# Mutating a nanobody against a leucine-rich repeat protein

The target is a leucine-rich repeat domain-containing protein from Bacillota.

Target sequence: MEETKREVLDVKDGNISKLNVSRGEDLAELYAQNNMLQELDLSANKKLKILECSGNPLRFIKAAAPGSDGMTLISLEAGRGGYVSLKLAPGVQQYNAEPDEGFEFDGWYDELGDRLCKDPVWNDTCGAGRTIVAWFRSK

Starting nanobody, numbered sequentially along the chain: EVQLVESGGGQVETGGSLRLSCQASGSDFSSYFMAWFRQRPGKEREFVATIGGSGSSKTYGSSVKGRFTISRDNAKSTVYLQMNSLKPEDTAVYYCYAWERLNKSWGQGTQVTVSS

Predicted complex (target, then binder):
Amino acid sequence: MEETKREVLDVKDGNISKLNVSRGEDLAELYAQNNMLQELDLSANKKLKILECSGNPLRFIKAAAPGSDGMTLISLEAGRGGYVSLKLAPGVQQYNAEPDEGFEFDGWYDELGDRLCKDPVWNDTCGAGRTIVAWFRSK
Amino acid sequence: EVQLVESGGGQVETGGSLRLSCQASGSDFSSYFMAWFRQRPGKEREFVATIGGSGSSKTYGSSVKGRFTISRDNAKSTVYLQMNSLKPEDTAVYYCYAWERLNKSWGQGTQVTVSS
């Protein structure tokens, strides 16, 4: 989407493989569920308050933390064997990990490889910007 | 396991540029997340940049954001750090780091010195 004034973008169930919203300065709500997105870069969407992107084969998501005015970035990444999604809503910053067939979730890790959380659905209250990695293991 | 060897360090004037390389050998390189850390004189080792296995996921430390770029070439088993607009406070030993799930490896480091 190229429109810089749009506040709400709903493209759910759209069979979309790429989504560029980097010029969406006013984008506050993005509904992108059930597409074929492999990555989603929302770092330029500093006003984003609501994000739904489940049902995509996402291995990389970057977004500004709500309320940080773009100064704090969340980077979610999936290691081999699964996908990630990010849910944003008022008071919600939720990381979701979805294993591929034949894999199971191992944990969320920081950029140094230290395990932060064992639950595939993690409501993060820390707010620190960094890379958070979902790692999976073969069954 | 992987073994990591850094290169490309040296001396450069303020405002200059350097490109560091880290050559990996051993197991499946593309399965590893790669990172650069640095240790400035008298300081603890600090995070500089990280890059995911495919090269799509990149994160930078706040002090280098906008000036440094991490990249990787999986065919050559190499990760790079392009350092632009260098400052004296960037003087440090730069370390390559690789991890995947439970396996972690550090390089021996390469010295970068930025003169006034």

All structures and outcomes here come from computational predictions of the binding interface, not from measurements.

## Mutant 1: Gly52→Tyr

According to the prediction, the Gly52→Tyr mutant bound the target worse than the running best, which at this point was the starting nanobody. The mutation put a large aromatic ring into CDR2 where there had been no side chain. Neither version settled into a reliable position on the target, so contacts could not explain the drop. Gly52 stayed.

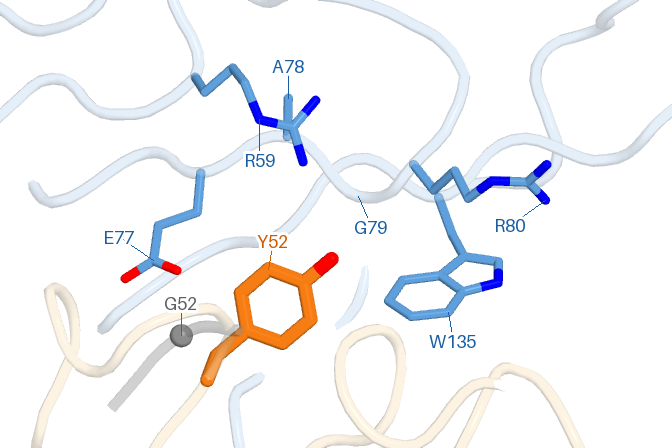
Gly52→Tyr, with the old residue in gray, the new side chain in orange and target residues, including Glu77, Arg80 and Trp135, in blue. These views use one predicted model apiece and draw its polar contacts as dashes; the text counts only contacts that most of the models share.

## Mutant 2: Ser56→Thr and Lys104→Gln

All told, the mutant combining Ser56→Thr and Lys104→Gln was predicted to bind more weakly. The first mutation added a methyl group in CDR2, and the second removed a positive charge from CDR3. The binding geometry remained uncertain, and this mutant alone could not show which mutation was responsible. Neither was kept.

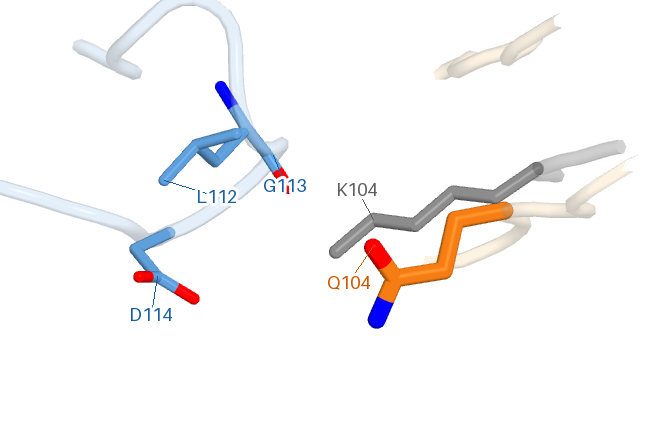
Lys104→Gln, shown with the target's Leu112, Gly113 and Asp114.

## Mutant 3: Ser56→Thr

The Ser56→Thr mutant was built from the running best, and its predicted binding was about the same. There was still no trustworthy picture of the complex. Because the extra methyl made little difference alone, Lys104→Gln was the likelier cause of the previous loss. The starting nanobody remained the running best.

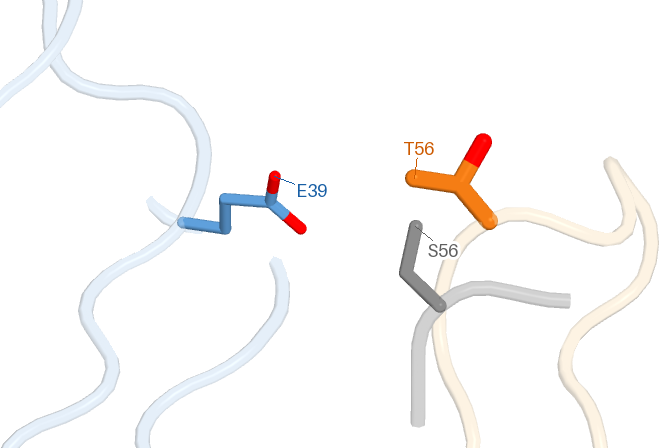
Ser56→Thr, shown with the target's Glu39.

## Mutant 4: Arg101→Tyr

In the computational screen, Arg101→Tyr was predicted to strengthen binding. It also gave the nanobody a well-defined position on the target for the first time. Tyr101, in CDR3, hydrogen-bonded to the target's Asp106 and lay against Asp106, Trp135 and Arg137.

Tyrosine plausibly suited this patch because it offers a flat ring to the tryptophan and a hydrogen-bond donor to the aspartate. The original arginine may also have been repelled by the target's Arg137. This mutant became the running best.

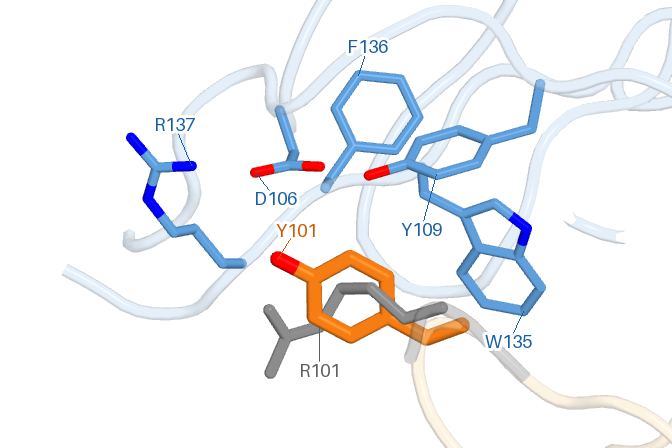
Arg101→Tyr, shown with the target's Asp106, Tyr109, Trp135 and Arg137.

## Mutant 5: Phe33→Trp

The predicted affinity conferred by Phe33→Trp roughly equaled that of the running best. In CDR1, Phe33 had rested on the target's Glu77, Val133 and Trp135. The larger ring kept the first two and reached Glu111 and Thr131, but left Trp135.

Elsewhere, the nanobody's Tyr101 picked up the target's Tyr109, while its Phe47 lost touch with the target's Glu111. The gains and losses seemed to cancel, and Phe33 stayed.

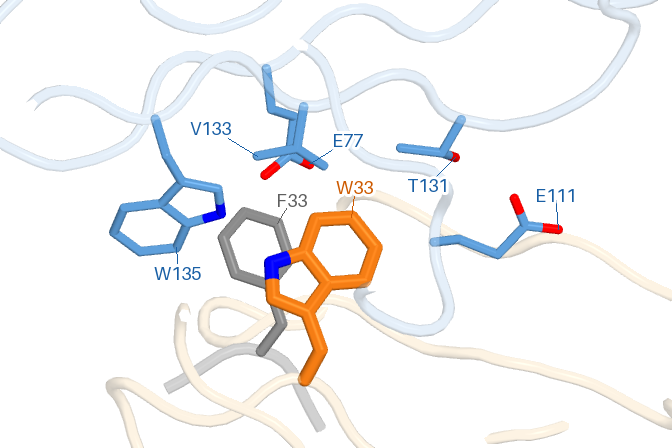
Phe33→Trp, shown with the target's Glu77, Glu111, Thr131, Val133 and Trp135.

## Mutant 6: Tyr101→Asn and Lys104→Ser

According to the prediction, the mutant with Tyr101→Asn and Lys104→Ser bound far worse than the running best. The model could no longer place it reliably on the target.

Asparagine can hydrogen-bond, but it has no ring to lay against the target's Trp135 and Arg137. Lys104 had formed a salt bridge with the target's Asp114, as well as touching Gly113 and hydrogen-bonding to its backbone, and serine is too short and uncharged to fill that role. Either loss could have mattered, and both mutations were dropped.

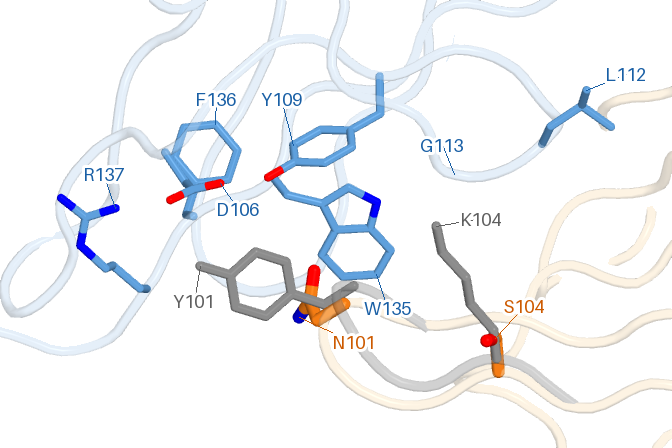
Tyr101→Asn and Lys104→Ser laid onto the earlier design's pose, with the target's Asp106, Gly113, Trp135 and Arg137.

## Mutant 7: Phe33→Ser and Lys104→Leu

All told, the mutant carrying Phe33→Ser and Lys104→Leu was predicted to bind much more weakly. It too lacked a dependable binding geometry. Serine removed the ring that had covered the target's Glu77, Val133 and Trp135, while leucine could not pair with the target's Asp114.

Every mutant that had replaced Lys104 had fared worse, which suggested that the lysine was useful. Each carried a second mutation, however, so its contribution was not isolated. The running best was unchanged.

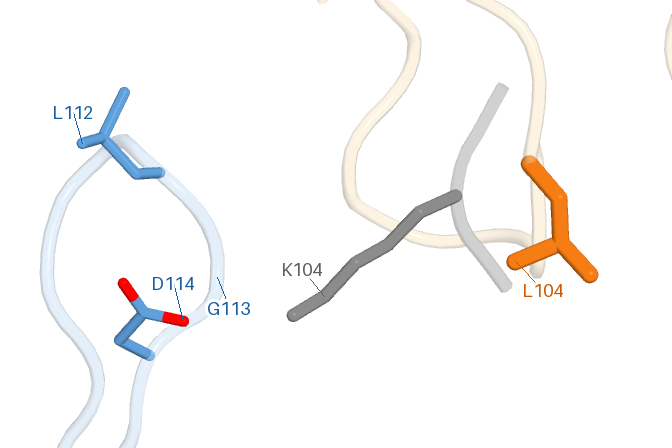
Lys104→Leu laid onto the earlier design's pose, with the target's Leu112, Gly113 and Asp114.

## Mutant 8: Trp99→Tyr

The Trp99→Tyr mutant was built from the running best and was predicted to be the stronger binder. In CDR3, Trp99 had hydrogen-bonded to the backbone of the target's Glu111 and pressed against Glu111, Gly113, Val133 and Trp135. Tyr99 traded Val133 for Leu112 and made hydrogen bonds to Trp135 and the backbone of Asp110.

A tyrosine hydroxyl can both donate and accept a hydrogen bond, which probably helped it link the target's loop to the neighboring strand. The nanobody's Phe33 also reached the target's Glu111 and Thr131, while contacts from its Phe47, Ser57 and Thr59 shifted or disappeared. Tyr99 was carried forward.

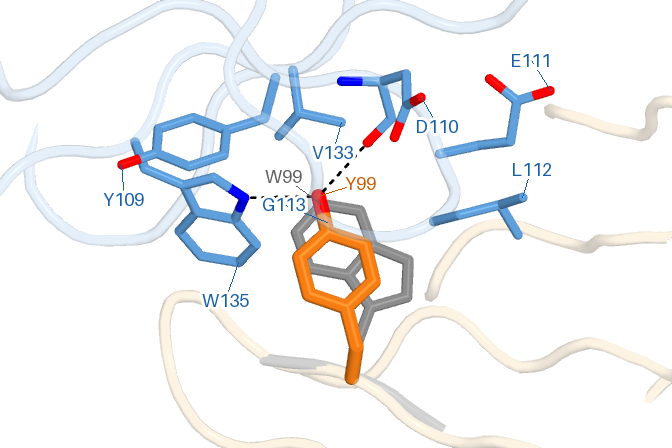
Trp99→Tyr, shown with the target's loop from Tyr109 to Gly113, plus Val133 and Trp135.

## Mutant 9: Phe33→Tyr and Ser56→Leu

In the screen, Phe33→Tyr together with Ser56→Leu was predicted to strengthen binding. Tyr33 added a hydrogen bond to the target's Glu77 and lay against Glu77, Val133 and Trp135, giving up the phenylalanine's contacts with Glu111 and Thr131.

Leu56 touched the target's Phe60, as serine had, although this position's backbone hydrogen bond to the target's Lys62 was lost. A hydroxyl beside a carboxylate and a greasy side chain beside a phenyl ring are both sensible pairings, so either mutation could have supplied the gain. Both entered the running best.

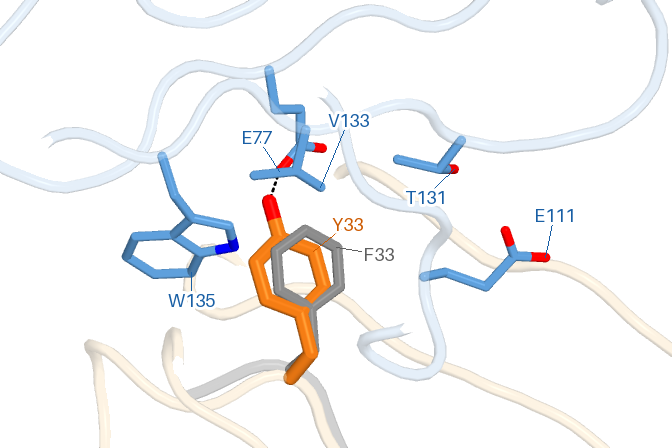
Phe33→Tyr, shown with the target's Glu77, Glu111, Thr131, Val133 and Trp135.

## Mutant 10: Tyr99→Phe

The predicted affinity conferred by Tyr99→Phe trailed that of the running best by a wide margin. Phe99 still sat against the target's Glu111, Leu112 and Gly113, but it lost the hydrogen bond to the Asp110 backbone and all contact with Trp135. The nanobody's Thr50 also came away from the target's Leu112.

The two side chains differ only by a hydroxyl, so that group's hydrogen bonds were the likely source of tyrosine's advantage. Tyr99 stayed.

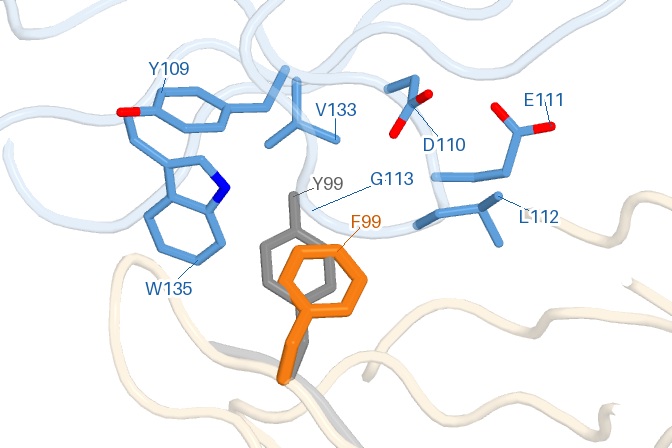
Tyr99→Phe, shown with the target's Asp110, Glu111, Leu112, Gly113 and Trp135.

## Mutant 11: Tyr33→Trp and Ser57→Thr

According to the prediction, the mutant with Tyr33→Trp and Ser57→Thr bound better than the running best. Trp33 gave up the tyrosine's hydrogen bond to the target's Glu77 and its contact with Trp135, spreading instead over Glu77, Glu111, Thr131 and Val133. In CDR2, Thr57 preserved the serine's hydrogen bond to Glu77.

Nearby, the nanobody's Thr59 gained a hydrogen bond to the target's Glu111 and a contact with Thr131, and its Tyr101 reached the target's Tyr109. Tryptophan at position 33 had made little difference in mutant 5, so the gain may have come from Thr57, from the changed surroundings or from the combination. Both mutations were kept.

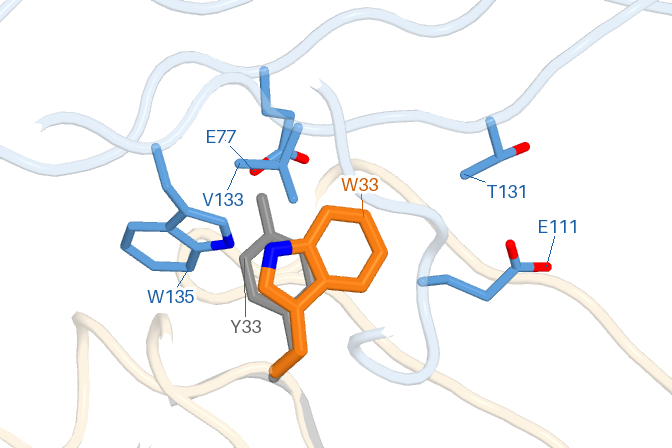
Tyr33→Trp, shown with the target's Glu77, Glu111, Thr131, Val133 and Trp135.

## Mutant 12: Tyr99→Phe

All told, Tyr99→Phe in this newer background was predicted to bind much more weakly. The ring again stayed on the target's Glu111, Leu112 and Gly113 while losing its links to Asp110 and Trp135. The nanobody's Thr50 gained a hydrogen bond to the backbone of the target's Glu111, but its Thr59 lost one to the same residue.

A large drop in two backgrounds strengthened the case for the hydroxyl, and Tyr99 was retained.

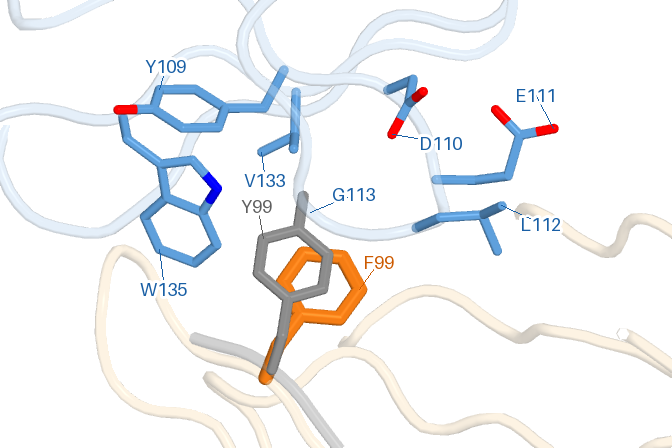
Tyr99→Phe, shown with the target's loop from Tyr109 to Gly113, plus Val133 and Trp135.

## Mutant 13: Thr57→His and Tyr97→His

The mutant with Thr57→His and Tyr97→His was built from the running best and was predicted to be by far the weaker binder. His57 abandoned the hydrogen bond to the target's Glu77, instead touching Phe60, Ser75 and Thr131 and hydrogen-bonding to the last two. The nanobody's Thr59 lost its own contact with Thr131.

In CDR3, Tyr97 had leaned on the target's Leu112 and hydrogen-bonded to its backbone, whereas the shorter histidine only grazed it. The new contacts at position 57 apparently did not offset the losses, though the blame could not be divided between the mutations. Neither was kept.

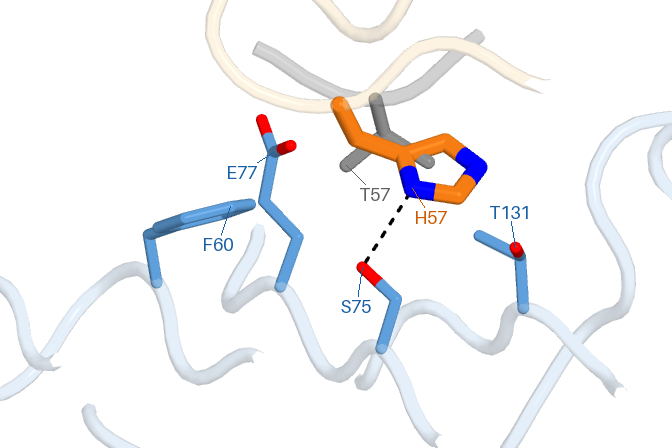
Thr57→His, shown with the target's Phe60, Ser75, Glu77 and Thr131.

## Mutant 14: Leu102→Gly

In the screen, Leu102→Gly was predicted to weaken binding sharply. Leucine and glycine both only brushed the target's Tyr109, so direct contacts did not explain the result.

Glycine may have loosened CDR3, the loop that presents Tyr99 and Tyr101. Contacts did shift across the interface. Some appeared, but the nanobody's Ser31 and Thr59 lost hydrogen bonds to the target's Arg80 and Glu111, respectively, and its Phe37 slipped off the target's Leu112. Leu102 stayed.

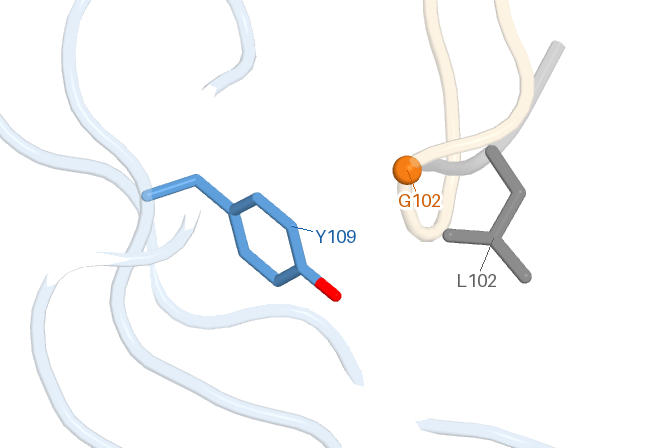
Leu102→Gly, shown with the target's Tyr109.

## Mutant 15: Gly52→Ser

The predicted affinity conferred by Gly52→Ser exceeded that of the running best. Gly52 had hardly reached the target's Glu77, whereas serine formed a hydrogen bond with it.

Tyrosine at this position had fared worse in mutant 1, although in a different background. One reading is that the site has room for a small hydrogen-bond donor but not a bulky one. Ser52 was carried forward.

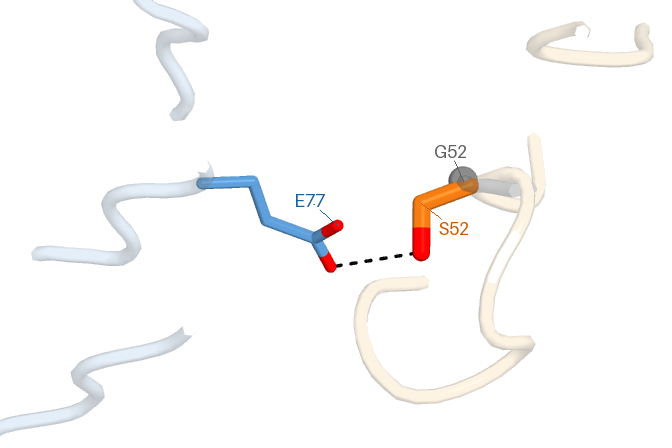
Gly52→Ser, shown with the target's Glu77.

## The best design

Mutant 15 was the best overall, with a confidently modelled interface and far better predicted binding than the starting nanobody. It carried Phe33→Trp, Gly52→Ser, Ser56→Leu, Ser57→Thr, Trp99→Tyr and Arg101→Tyr.

Final sequence: EVQLVESGGGQVETGGSLRLSCQASGSDFSSYWMAWFRQRPGKEREFVATISGSGLTKTYGSSVKGRFTISRDNAKSTVYLQMNSLKPEDTAVYYCYAYEYLNKSWGQGTQVTVSS

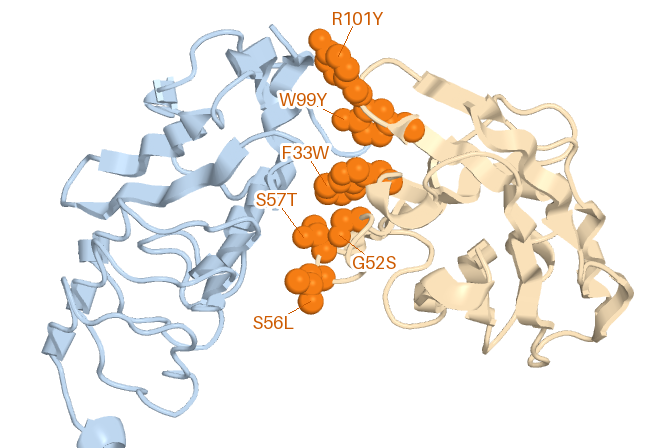
The final complex, with the target in pale blue, the nanobody in pale orange and the side chains that differ from the start as orange spheres.

## What this target wants from a binder

The predictions most clearly favor two CDR3 tyrosines around the target's Trp135. Tyr99 needs its hydroxyl to link Trp135 with the Asp110 backbone, and Tyr101 covers Tyr109, Trp135 and Arg137 while hydrogen-bonding to Asp106.

Around the target's Glu77, they favor small hydroxyl side chains, supplied by the nanobody's Ser52, Ser54 and Thr57, with an aromatic residue at position 33 covering Glu77 and Val133. The final model also surrounds the target's Leu112 with the nanobody's Phe37, Phe47 and Tyr97, and sets its Leu56 against the target's Phe60. The nanobody's Asp28 and Glu100 form salt bridges with the target's Arg80, though neither was varied.

The predictions argue against removing the Tyr99 hydroxyl, placing a bulky ring at position 52 or putting glycine at position 102. On weaker evidence from paired mutations, they also favor keeping a ring at position 33, Thr57 and Tyr97 over histidine, and Lys104, even though that lysine only touched the target's Gly113 in the final model.